# Nanobody design against a Mesorhizobium DUF3768 domain-containing protein

Target sequence: MSRALDGTVIKTRSLNDDLRIHRLGGSIVITSGISALGPSTVRDIISAITAFDGFTSENDPYGEHDCAVMTVSEMKIIWKIDYYDLSRRYHSPGPSDRNVTSRVMTIMRAGEY

Starting nanobody (VHH): QVKLEESGGGLVQAGGSLRLSCAASGSLFLMKYMGWFRQAPGKEREFVADISTSSGRTYYADSVKGRFTIYRDNYKNTVYLQMNSLKPEDTAVYYCNAYILLDGEKYWGQGTQVTVSS

Here is the predicted structure of the unmutated complex.
Amino acid sequence: MSRALDGTVIKTRSLNDDLRIHRLGGSIVITSGISALGPSTVRDIISAITAFDGFTSENDPYGEHDCAVMTVSEMKIIWKIDYYDLSRRYHSPGPSDRNVTSRVMTIMRAGEY
Amino acid sequence: QVKLEESGGGLVQAGGSLRLSCAASGSLFLMKYMGWFRQAPGKEREFVADISTSSGRTYYADSVKGRFTIYRDNYKNTVYLQMNSLKPEDTAVYYCNAYILLDGEKYWGQGTQVTVSS
Repeated sequence: MSRALDGTVIKTRSLNDDLRIHRLGGSIVITSGISALGPSTVRDIISAITAFDGFTSENDPYGEHDCAVMTVSEMKIIWKIDYYDLSRRYHSPGPSDRNVTSRVMTIMRAGEY
Repeated sequence: QVKLEESGGGLVQAGGSLRLSCAASGSLFLMKYMGWFRQAPGKEREFVADISTSSGRTYYADSVKGRFTIYRDNYKNTVYLQMNSLKPEDTAVYYCNAYILLDGEKYWGQGTQVTVSS
């Protein structure tokens, strides 16, 4: 049984993929735990996130491509896209609408959350 | 360790309404969705509805569309199922579930009985 794939779901996924894959339409933030690994390792982690394709109907049933848990060089890392309003004080009123959404991807080590 | 506590079940006449609640507690980071399944005697557990915790989008089984509404209180980690125009065939134990991506696991409540009399 698949979730309905209406235009707002497809648009939200596209905006999230633009940020994750192309680094467009939002901000990318790394935690101190990620930063401490050094620039070469951070680059490898970001490259792995760009290449990630492990979304399934169970772990991402709405197909939003908004977060994942993954292993990079034997480290468990988490990336997560959050949808804020333009002030970044509240939830976005419409995650599929870039004009009302500040999209932020945070990359962290497991255990920092 | 994730705990789901359902409430709101009961006995109601056909055409009536009930609201179910499910409160989640414990280690909820990266909870992707919360929802409801139901199981009538002698039948397999079936999907009713769920809601995405990130976007708020909802999905319903065809048998309940237009009669049931799922919604969430983000501040309480609580999901509700408003059940209107109830029919005898809605009689079942209703189970809350949640999927926690960090764990890769679904979690289930103990269930709440809904009985719709003719």

The site on the target combines an acidic loop, E58 to D66, with a largely hydrophobic strand surface around C67, A68 and I78. Target R3 and Y113, from the two ends of the chain, also contribute. Numbering is sequential along each chain, not by an antibody scheme. Every structure and binding effect described here is predicted by computation, not measured.

1. The swap S54→G removes a CDR2 side chain that hydrogen-bonds to target E64 and D66. The variant comes out ahead of the starting design in the prediction and becomes the current lead. G54 only grazes target E64, D66 and Y83. The local contacts do not explain the gain, though glycine may let the loop bend more easily.

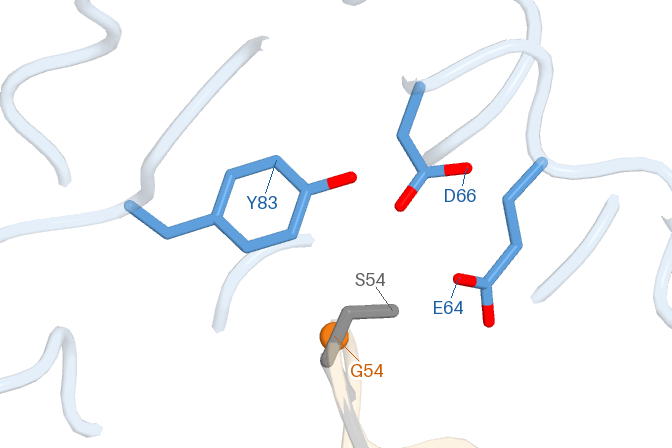
S54→G beside target E64, D66 and Y83, with the old side chain in gray, the new residue in orange and the target in blue. Dashes in these pictures mark polar contacts in a single prediction; some don't hold up in repeat predictions, and the text doesn't count them.

2. R57→S shortens a CDR2 residue that lies against target T8, V9 and Y62 and has a backbone hydrogen bond to Y62. It ranks better and is carried forward. S57 keeps only the Y62 contacts, while binder S55 gains a backbone hydrogen bond to target E64. A small residue may help CDR2 settle against the acidic loop.

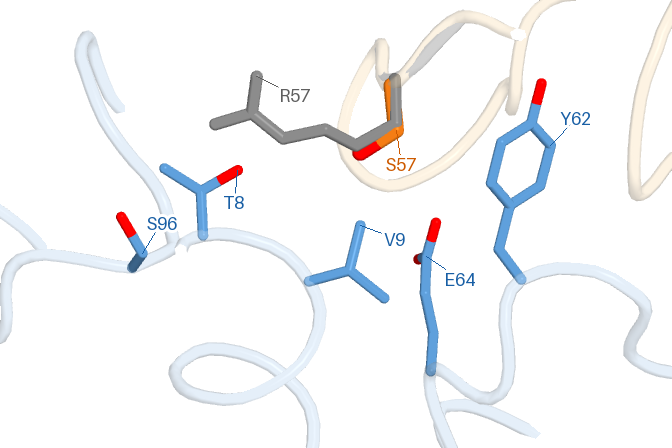
R57→S with target T8, V9, Y62 and E64.

3. This variant combines L30→F in CDR1 with L102→A and G104→Q in CDR3. L30 touches target C67, I78 and K80, L102 touches target Y113, and G104 has no consistent partner. The set ranks better, and all three swaps enter the current lead. F30 rests on target K80, M108 and Y113, A102 stays on Y113 and adds a backbone hydrogen bond to target K76, and Q104 reaches target V69. Fuller coverage of the strand surface may account for the gain, but no single swap can be credited.

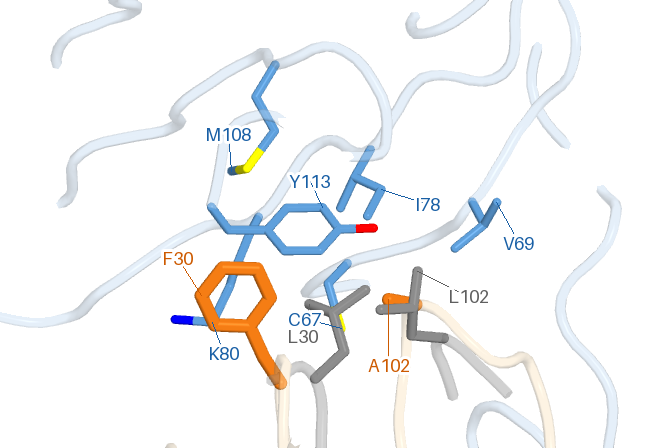
L30→F and L102→A with target C67, V69, I78, K80, M108 and Y113.

4. Y33→E replaces a CDR1 ring that sits on target E58 and P61 and hydrogen-bonds to the E58 backbone. The prediction puts it far behind the current lead. E33 retains only P61, and neighboring binder K32 loses target N59 and C67. The likely cost is lost packing, compounded by a negative charge beside an acidic loop.

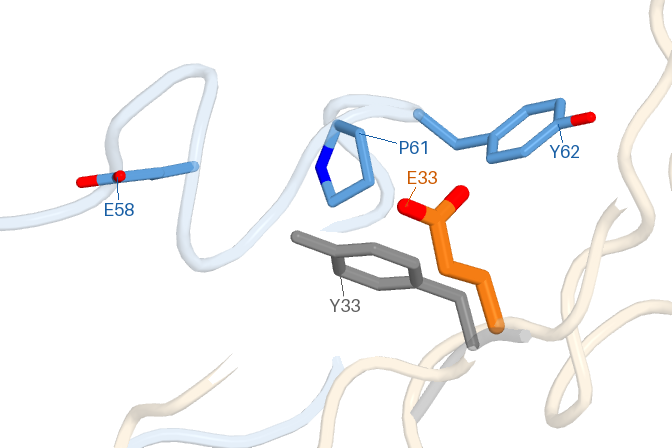
Y33→E with target E58, P61 and Y62.

5. F30→L and S57→R restore two starting residues, alongside E105→K in CDR3. F30 contacts target K80, M108 and Y113, S57 contacts target Y62 and E64, and E105 makes no lasting contact. The variant ranks worse. L30 touches only target I78 and K80, R57 reaches target D6, T8 and V9, and K105 remains unengaged. Either reversion could be responsible, and an effect of the charge reversal cannot be excluded.

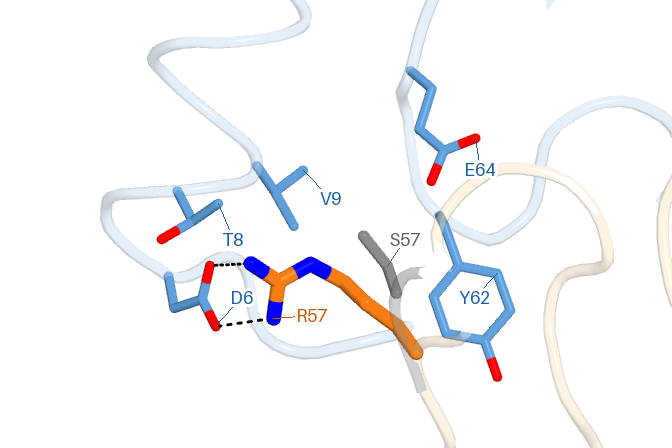
S57→R with target D6, T8, V9, Y62 and E64.

6. K32→H, Y33→F and Y59→R come together. In CDR1, K32 forms salt bridges with target D60 and D66 and Y33 holds target E58 and P61; in CDR2, Y59 lies against target R3 and Y62. The combination comes out behind in the prediction. H32 makes neither salt bridge, F33 loses E58, and R59 leaves R3, as does binder D50. The missing charge pairs are a plausible cause, though the swaps cannot be separated.

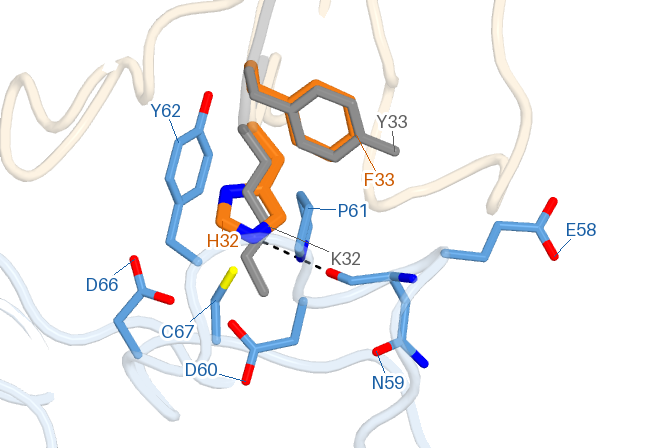
K32→H and Y33→F with target E58, N59, D60, P61 and D66.

7. The swaps are F29→I, D50→N and Y59→A. F29 touches target Y113, while D50 and Y59 both engage target R3 and Y62, with a salt bridge joining D50 to R3. This variant ranks far worse. I29 still meets Y113 and N50 keeps its hydrogen bonds to Y62, but the salt bridge is gone and A59 scarcely reaches the target. The losses around R3 and Y62 probably matter most.

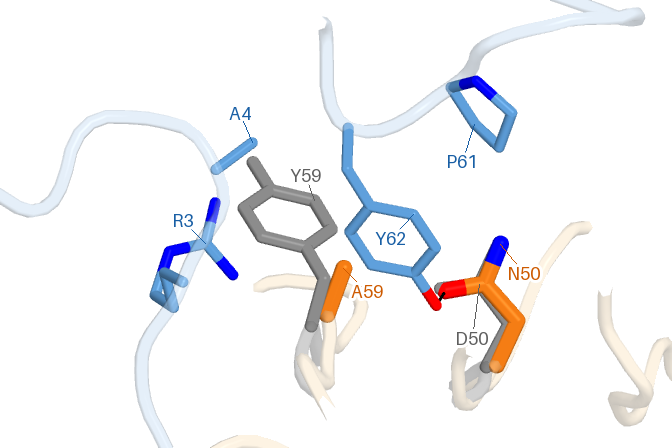
D50→N and Y59→A with target R3, A4, P61 and Y62.

8. L101→F enlarges a CDR3 side chain nestled among target C67, A68, V69 and I78. It ranks worse. F101 touches the same residues, and binder S57 loses its hydrogen bond to target E64. The contacts say little about why, but a flat ring may fit this patch less well than branched leucine.

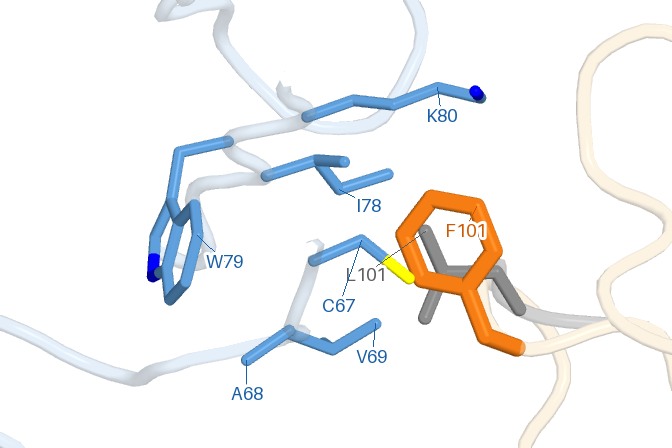
L101→F with target C67, A68, V69 and I78.

9. Y33→K puts a positive charge in place of the ring on target E58 and P61. The variant falls far behind in the prediction. No reliable pose emerges, so its contacts cannot be described. Since both charges fare poorly here, the position seems to need uncharged packing more than a counterion for the acidic loop.

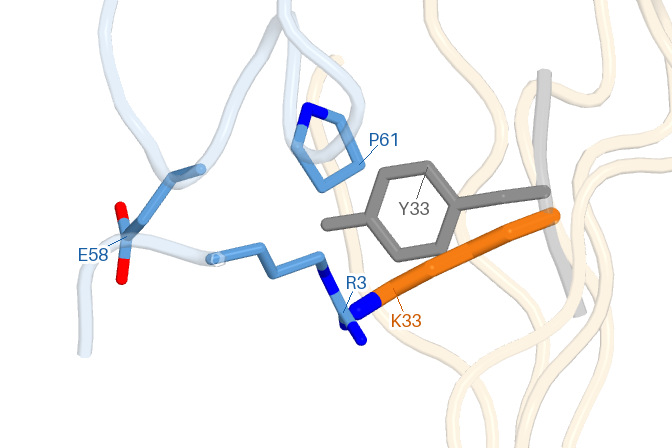
Y33→K with target R3, E58 and P61.

10. S57→R, now alone, replaces the serine that hydrogen-bonds to target Y62 and E64. It ranks far worse than the current lead. R57 gains hydrogen bonds to target T8 and a salt bridge with E64, while binder Y59 loses its backbone hydrogen bond to Y62. As variant 2 also suggests, accommodating a long, flexible arginine may cost more than its extra contacts return.

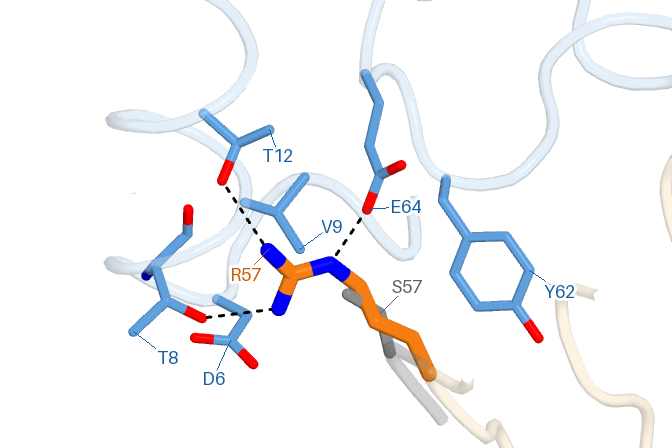
S57→R with target D6, T8, V9, T12, Y62 and E64.

11. Y59→W enlarges the ring that lies against target R3 and Y62. The prediction is about level, and the current lead stays. W59 preserves those contacts and extends to target M1 and S2. Either aromatic seems to serve, and touching the possibly mobile chain end appears to add little.

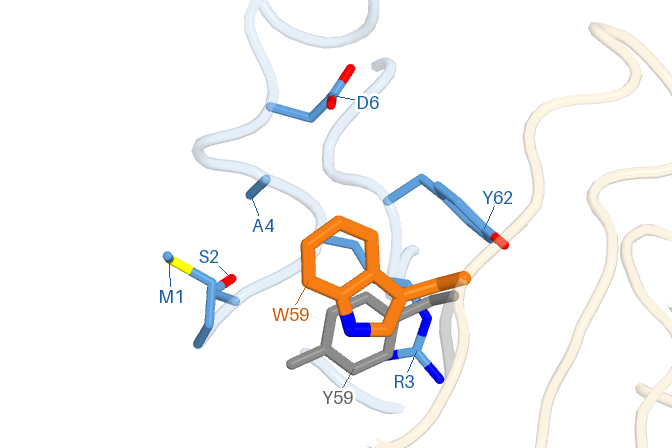
Y59→W with target M1, S2, R3 and Y62.

12. T58→F changes a CDR2 residue that only brushes target Y62. The ranking hardly moves, and the swap is not kept. F58 is just as marginal to the interface, probably because this side chain points away from the target.

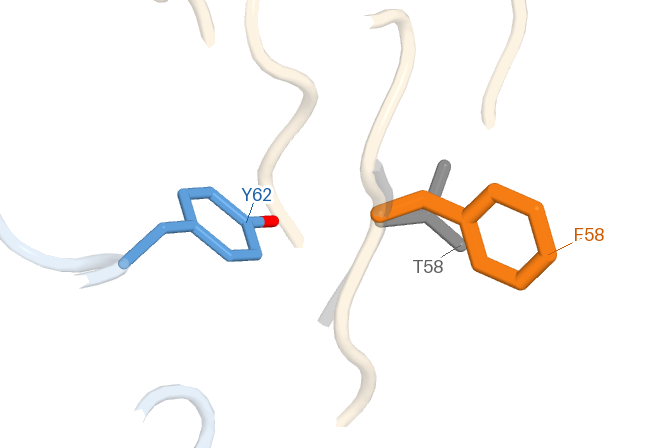
T58→F with target Y62.

13. This variant carries K32→D, I51→M and L101→W. K32 pairs with target D60 and D66, I51 skims target Y62, and L101 covers target C67, A68, V69 and I78. It comes out far behind in the prediction. The complex cannot be placed with confidence. Aspartate facing acidic residues and tryptophan crowding the strand patch are both plausible causes, but neither is isolated.

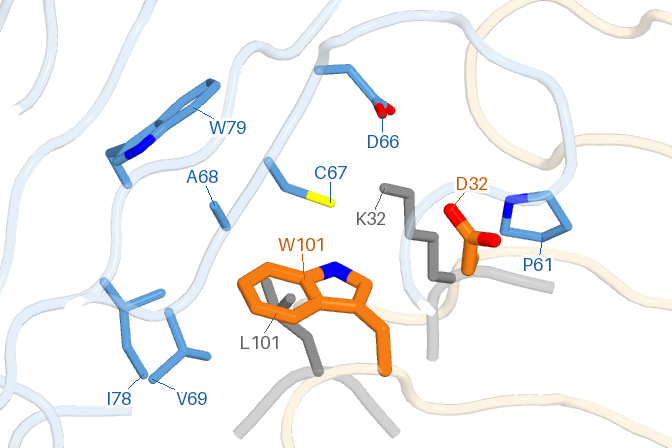
L101→W and K32→D with target D66, C67, A68, V69 and I78.

14. L101→R brings a charge to the position that meets target C67, A68, V69 and I78. It ranks far worse. R101 gives up V69 and I78 for target N59, and binder K32 and Y33 lose their hydrogen bonds to the acidic loop's backbone. Arginine probably suits the hydrophobic patch poorly and disturbs CDR1 as it turns away.

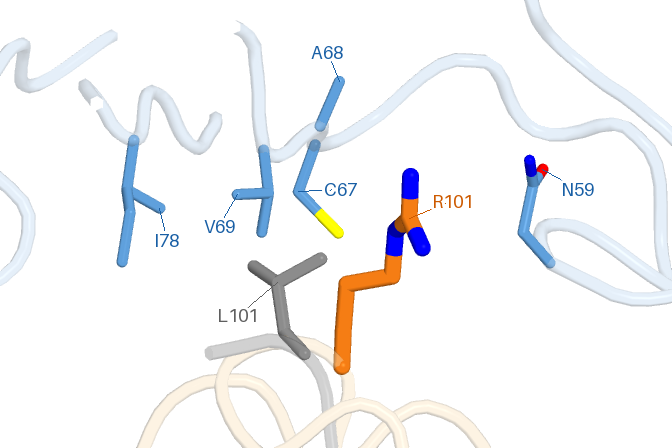
L101→R with target N59, C67, A68, V69 and I78.

15. Y33→F, T58→I and L101→V are combined. Y33 contacts target E58 and P61, T58 is at the edge of target Y62, and L101 spans the strand patch. The prediction places the variant behind the current lead. F33 keeps only P61, I58 stays peripheral, and V101 reaches only target A68. The missing hydroxyl and the shorter aliphatic side chain may both contribute.

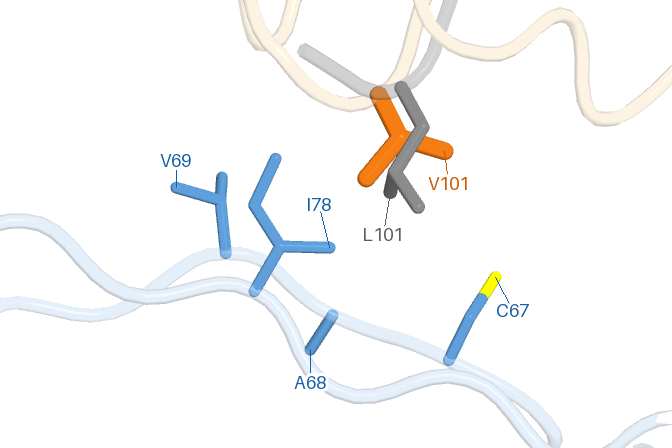
L101→V with target C67, A68, V69 and I78.

16. Y33→V substitutes a small hydrophobic residue for the ring on target E58 and P61. It ranks worse. V33 touches P61 alone, and binder K32 loses target N59 and C67. Glutamate loses the same contacts at a greater cost, which suggests that removing tyrosine hurts and adding a charge hurts further.

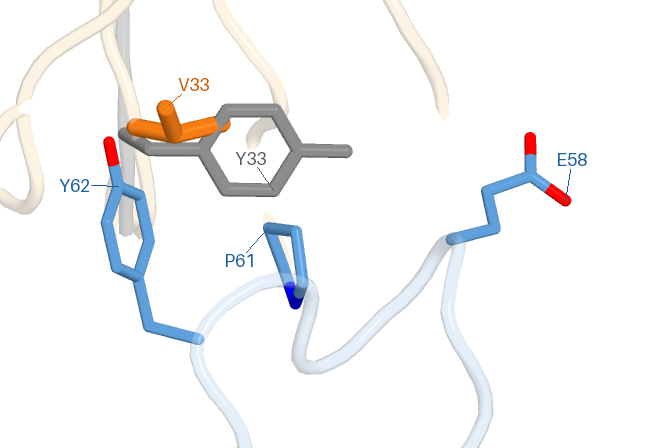
Y33→V with target E58, P61 and Y62.

The best design overall is variant 3, carrying L30→F, S54→G, R57→S, L102→A and G104→Q. It ranks far better than the start, and its interface is predicted with confidence.

Final sequence: QVKLEESGGGLVQAGGSLRLSCAASGSLFFMKYMGWFRQAPGKEREFVADISTGSGSTYYADSVKGRFTIYRDNYKNTVYLQMNSLKPEDTAVYYCNAYILADQEKYWGQGTQVTVSS

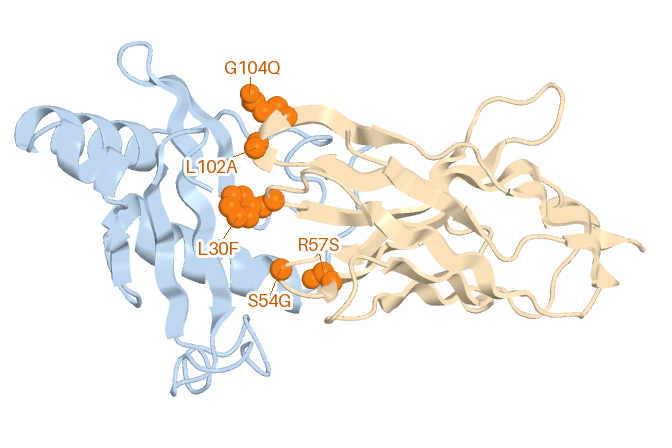
The final complex, with the target in pale blue, the binder in pale orange and the side chains that differ from the start as orange spheres.

At the target's acidic loop, the predictions favor binder K32, paired with target D60 and D66, and binder Y33, which covers target P61 and hydrogen-bonds to the E58 backbone. Around target R3 and Y62, they favor binder D50 and an aromatic at 59, either tyrosine or tryptophan. The evidence for K32 and D50 comes only from combined swaps. Nearby, CDR2 does better with small residues, glycine at 54 and serine at 57.

On the strand surface, leucine is the preferred residue among those tried at binder position 101, and binder F30, A102 and Q104 are favored as a group. The predictions argue against a charged or small residue at 33, arginine at 57, and arginine or an aromatic ring at 101. Extra bulk at 58 or 59 brings no predicted gain.